Interviewer: How does the starting design, a 79-residue minibinder, sit on its target, a DUF1905 domain-containing protein?

The target is: MAKPYTFTAEVCLFPQAGGWYYVAAPQEFTDELKPLAVRGLVAVEATVGGSSWQTSLLPMGDGSQFLALPAKVRQKEQITIGDVIEVSFVVR

The starting binder is: QSVDEAAKLAYDKMTDKEKKEGEALARKARKEGKDNDEIFVLLYEKFAGSPSAQFYTYSTEKGTYPNGFAFALYVIKNN

Predicted structure:
Amino acid sequence: MAKPYTFTAEVCLFPQAGGWYYVAAPQEFTDELKPLAVRGLVAVEATVGGSSWQTSLLPMGDGSQFLALPAKVRQKEQITIGDVIEVSFVVR
Amino acid sequence: QSVDEAAKLAYDKMTDKEKKEGEALARKARKEGKDNDEIFVLLYEKFAGSPSAQFYTYSTEKGTYPNGFAFALYVIKNN
């Protein structure tokens, strides 16, 4: 069974028109996740509340990663900007 | 330098083939009902290994990003 990671984070919006919602993964995961990255991406199955989906962690630019929050997940879990949510993921 | 300016510069470094492929991917994904966060992941995954995306970076107040990130931003904004 793959190692689960869990963290809490504030939901942010990327600030351009057409932007997207995301959470930043904690910096302390960076060293452990870096060798798992393929072309800068870490493939995961993410879980928030009752929603699970396949996606990738993407680089934040400071060496850490972020997780985009699809509209379907935000709608089901009633998530909006500024909420603090618990996120878990396993590397796949 | 603004994120929009950086995204345009990143777009300009990609080949014409990559530009067409990125735009087609974004339009197809939108037709399938995918939102911007899903499209961004698809675009970044597709172009993360591109020499143009892998060897160039851009910088903003929030940090320094691979060119493929900024390219995906530009494609999403304009498609």

Designer: Mainly through its helix 3. Binder F40 rests on target W20, L58 and F66, Y44 covers target L41, L58 and P59, and D37 forms a salt bridge with target R74. All structures and outcomes here are computed predictions about the interface, not measurements.

Interviewer: Round 1 changes the binder's E to Q at position 38, Y to L at 44 and Y to V at 65. What happens?

Designer: E38 touches target P70, Y44 covers its hydrophobic patch, and Y65 grazes target M60 and G61. The variant comes out behind in the prediction, with no reliable placement. Losing the ring at 44 may contribute.

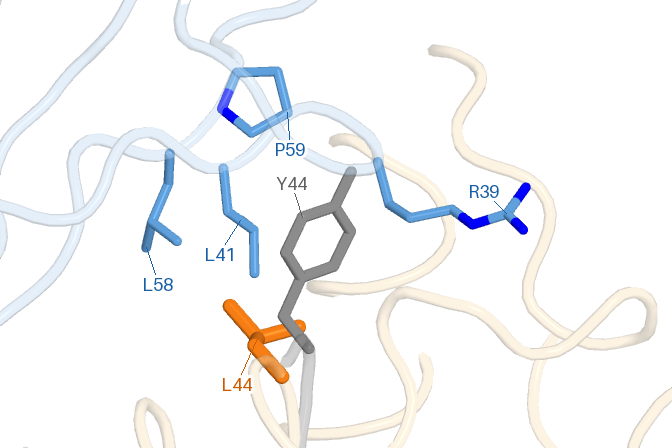
Y to L at 44 near target L41, L58 and P59, with the old side chain gray, the new orange and target residues blue. Only one of the repeated predictions is pictured each time, with dashes for its possible hydrogen bonds; the text counts only contacts that most of the models share.

Interviewer: Round 2 has D to H at position 37, E to D at 38 and F to K at 40.

Designer: D37 pairs with target R74, E38 meets P70, and F40 lies against W20. This falls behind, its pose uncertain. Plausibly lysine's charge suits that greasy surface poorly.

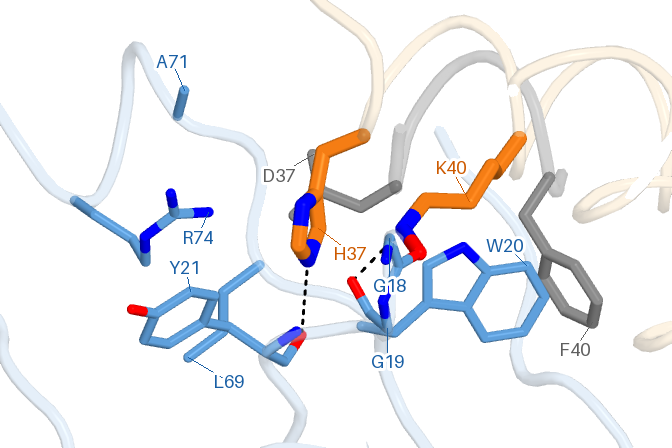
D to H at 37 and F to K at 40, near target W20 and R74.

Interviewer: And round 3, T to H at position 64, F to Y at 69 and L to K at 73?

Designer: T64 brushes target G61, F69 has no steady partner, and L73 touches target W20. It comes out level and is not kept. Y69 hydrogen-bonds to target Q16 and K73 to the A17 backbone, but lost packing on target A71 and L41 may offset that.

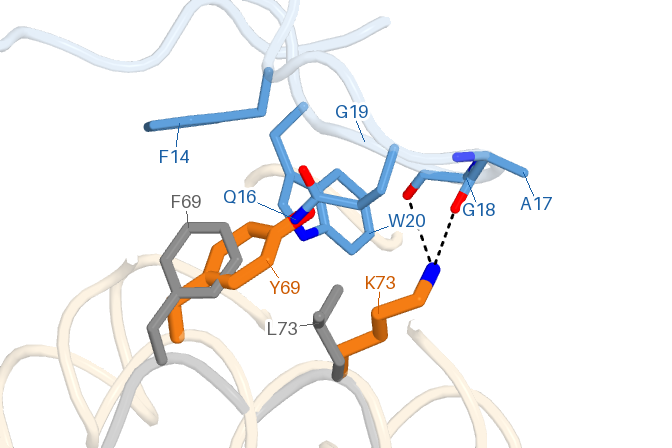
F to Y at 69 and L to K at 73 near target Q16, A17 and W20, with the old binder laid onto the new pose.

Interviewer: Round 4 tries V to F at position 3 and L to A at 73.

Designer: V3 touches target Q16, and L73 target W20. The prediction is about even, so the start stays. F3 adds target F14, and A73 still reaches W20, suggesting leucine's bulk is dispensable.

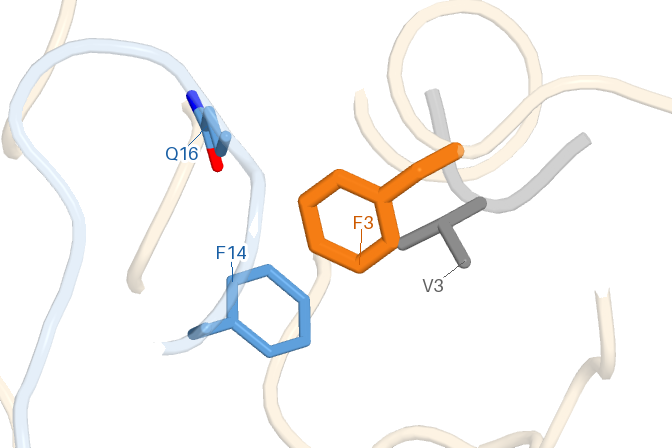
V to F at 3, near target F14 and Q16.

Interviewer: Round 5 brings D to F at position 35, E to L at 45 and A to Y at 48.

Designer: D35 hydrogen-bonds to the target's A71 backbone and E45 to its S56, while A48 skims its R39 and L41. The variant lands behind, without a dependable pose, perhaps because hydrophobic side chains cannot make those bonds.

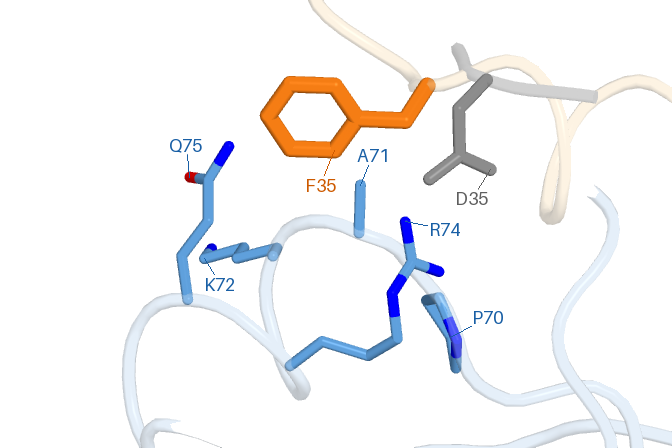
D to F at 35, near target P70, A71 and R74.

Interviewer: What about round 6, D to W at position 37, Y to V at 44 and E to I at 45?

Designer: Their target partners include R74, P59 and S56, respectively. This comes out behind and cannot be placed with confidence. Tryptophan may crowd position 37, though any of the three could be responsible.

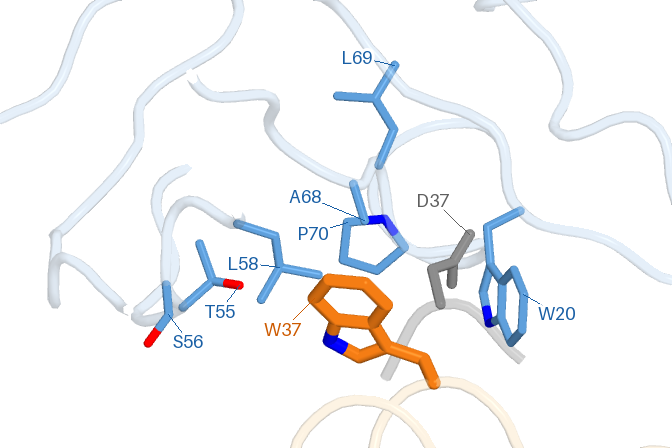
D to W at 37, near target W20, L69 and P70.

Interviewer: Round 7 is N to M at position 36 and K to A at 62.

Designer: N36 only grazes target G18, and K62 has no lasting contact. The prediction puts it behind, with no trustworthy pose. Those sparse contacts do not explain why.

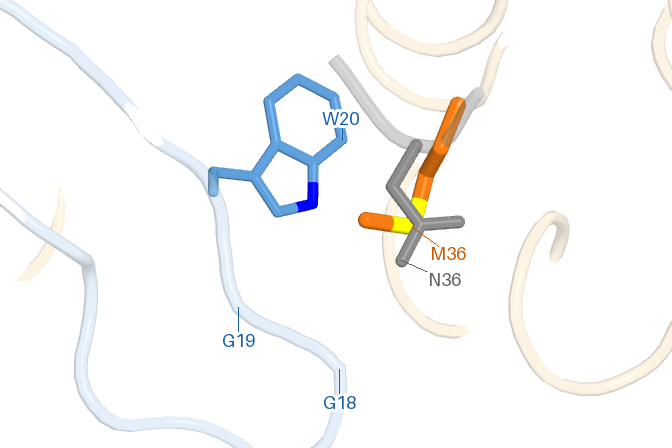
N to M at 36, near target G18, G19 and W20.

Interviewer: Round 8 changes D to W at position 35, T to S at 64 and F to M at 69.

Designer: Only D35 is firmly engaged, at target P70 and A71. The variant trails, its placement unclear. As in round 5, an aromatic at 35 probably forfeits a hydrogen bond.

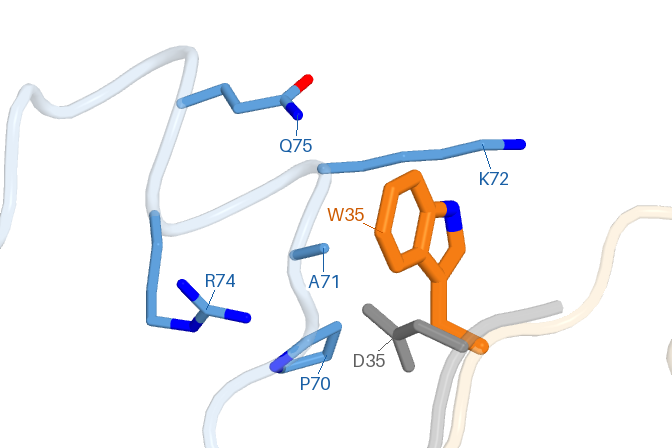
D to W at 35, near target P70, A71 and R74.

Interviewer: And round 9, Y to K at position 44, G to Y at 49 and K to L at 62?

Designer: Y44 covers target L41, L58 and P59, G49 brushes target R39, and K62 is unengaged. It comes out behind, with no settled pose. Every variant replacing Y44 loses ground, suggesting its ring matters, though none isolates it.

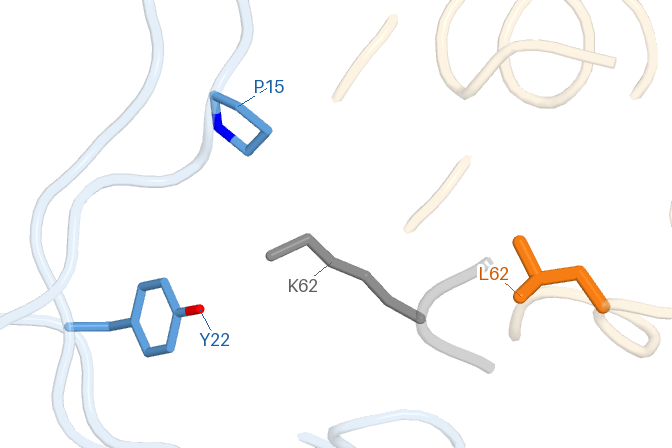
K to L at 62 near target P15 and Y22, with the variant laid onto the earlier pose.

Interviewer: Round 10 has D to S at position 37, L to A at 73 and I to L at 76.

Designer: D37 contacts target W20, L69, P70 and R74, L73 touches W20, and I76 has no steady partner. This comes out ahead in the prediction and becomes the working design. S37 hydrogen-bonds to target R74 and the Y21 and L69 backbones. Binder D35 takes over the salt bridge, and N36 bonds to the target's G19 backbone. Binder A73 and L76 both meet W20, and A73's backbone bonds to target Q16. A small hydroxyl probably fits against the target backbone better than a carboxylate, but the changes share the credit.

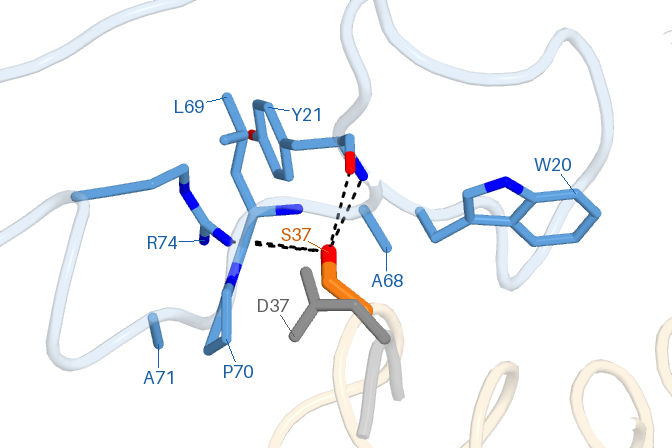
D to S at 37, near target Y21, L69 and R74.

Interviewer: Round 11 tries D to S at position 35, N to D at 36 and V to F at 41.

Designer: D35 pairs with target R74, N36 bonds to the target backbone at G18 and G19, and V41 skims the area around target L58. The variant falls far behind, with no reliable pose. Likely the polar network suffers, and phenylalanine may not fit.

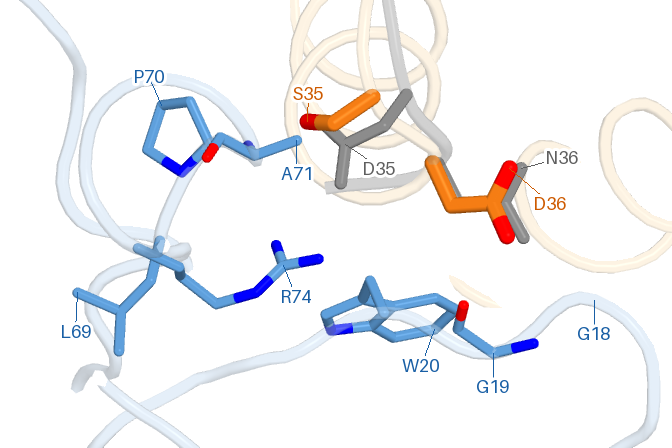
D to S at 35 and N to D at 36 near target G18, G19 and R74, with the variant laid onto the earlier pose.

Interviewer: Round 12 is Q to T at position 54 and A to L at 70.

Designer: Neither steadily touches the target. The pair comes out ahead and joins the working design. The new residues stay off the interface too, but binder Y44 bonds to the target's P59 backbone, A48 meets its L41 and T64 its G61, while K77 leaves its A17. The effect may be indirect, through the binder's own packing.

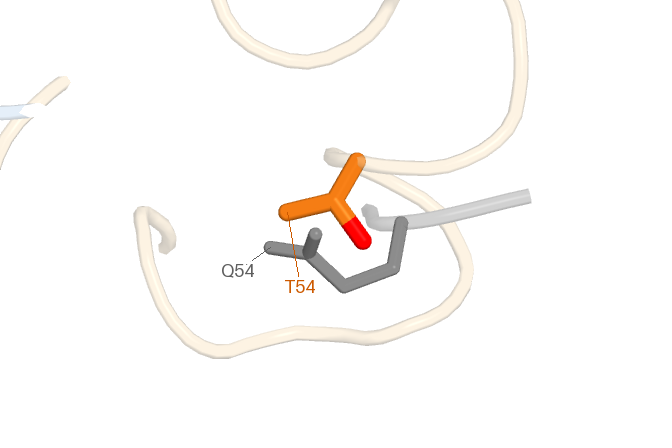
Q to T at 54, with no target residue close enough to draw.

Interviewer: What of round 13, V to F at position 3, A to L at 6 and P to S at 66?

Designer: V3 now touches target F14, P66 touches target M60, and A6 has no regular contact. The prediction places this ahead, so all three carry forward. F3 keeps F14, while L6 and S66 lack steady partners. Binder V41, A48 and K62 gain target L58, R39 and F14, respectively. Since F3 also appears in the level round 4, a subtle reseating seems likelier than the ring alone.

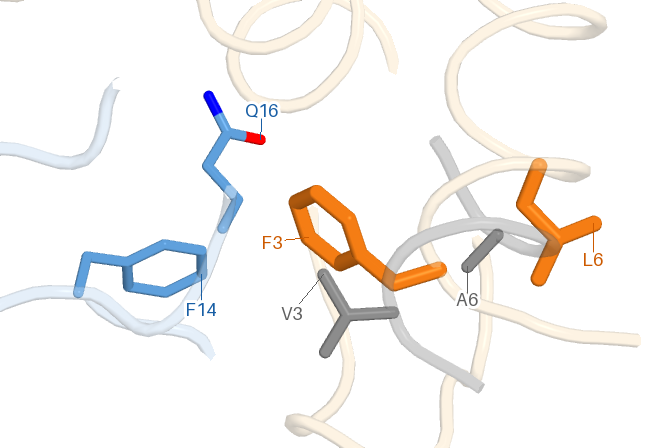
V to F at 3 and A to L at 6, with target F14 and Q16.

Interviewer: Round 14 brings A to W at position 48, A to Q at 73 and L to N at 76.

Designer: A48 lies on target R39 and L41, and A73 and L76 on target W20. It comes out far behind. W48 and Q73 find contacts, but N76 hardly reaches W20, and hydrogen bonds to target R74 and P15 vanish. Thinner hydrophobic cover on W20 may be part of the cost.

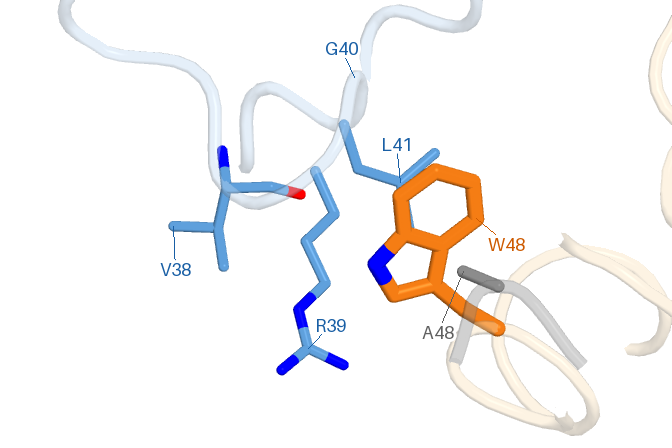
A to W at 48, near target R39, G40 and L41.

Interviewer: Round 15 changes S to V at position 37, F to L at 40 and G to Y at 49.

Designer: S37 bonds to target Y21, L69 and R74, F40 spans target W20, L58 and F66, and G49 grazes target R39. This drops far behind. Y49 rests on R39, but V37 only packs, L40 misses F66, and D35 loses its salt bridge. The missing hydroxyl and ring are the likely causes.

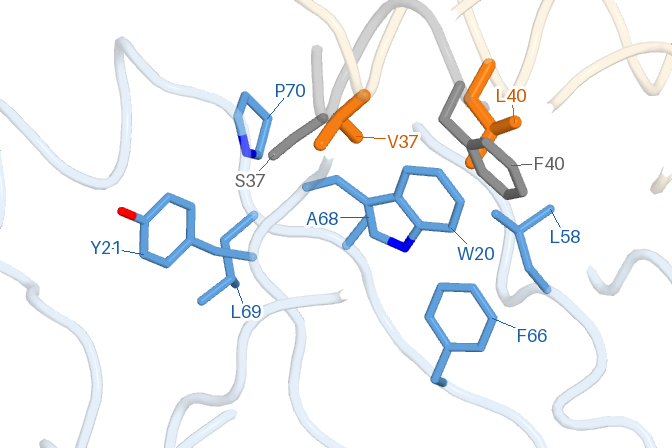
S to V at 37 and F to L at 40, near target W20, Y21, F66 and L69.

Interviewer: And round 16, Y to H at position 65 and L to I at 76?

Designer: Y65 lies across target F14, M60 and G61, and L76 against target W20. The variant comes out behind. H65 keeps only M60 and I76 loses W20, suggesting that ring size and leucine's shape help.

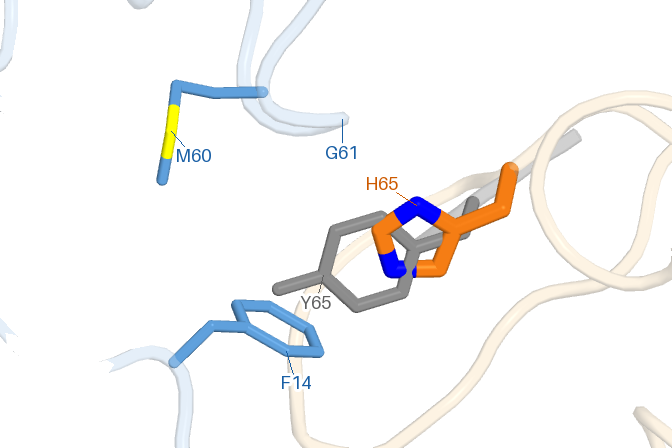
Y to H at 65, near target F14, M60 and G61.

Interviewer: Which design is best overall?

Designer: The working design from round 13, which also carries the changes of rounds 10 and 12. It comes out far ahead of the start, with a confidently predicted interface.

Its sequence is: QSFDELAKLAYDKMTDKEKKEGEALARKARKEGKDNSEIFVLLYEKFAGSPSATFYTYSTEKGTYSNGFLFAAYVLKNN

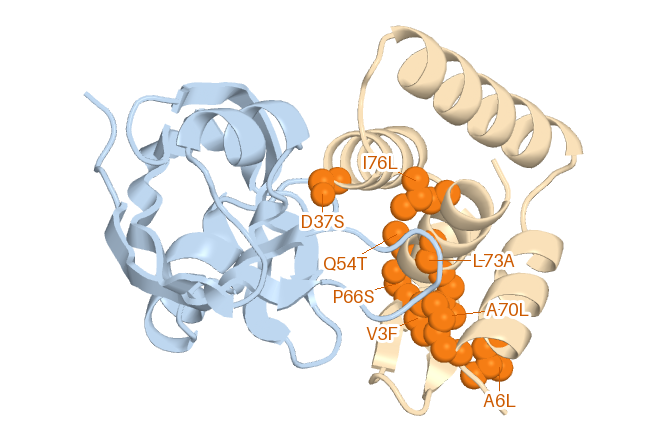
The final complex, with the target pale blue, the binder pale orange and side chains differing from the start as orange spheres.

Interviewer: So what does this target want from a binder?

Designer: The predictions favor a compact polar anchor beside a hydrophobic face. The anchor is an acid at binder position 35 for target R74, with asparagine at 36 and serine at 37 bonding to the target backbone. The face has aromatics at binder 40 and 44 over target W20, F66, L58 and L41, with binder E45 bonding to target S56 alongside. Binder F69, A73 and L76 surround target W20, while binder F3, K62 and Y65 gather on target F14.

Because the changes come in groups, individual preferences remain inferences. Still, the predictions argue against bulky rings at 35 or 37, valine at 37, smaller or charged side chains at 40 and 44, and giving up leucine at 76.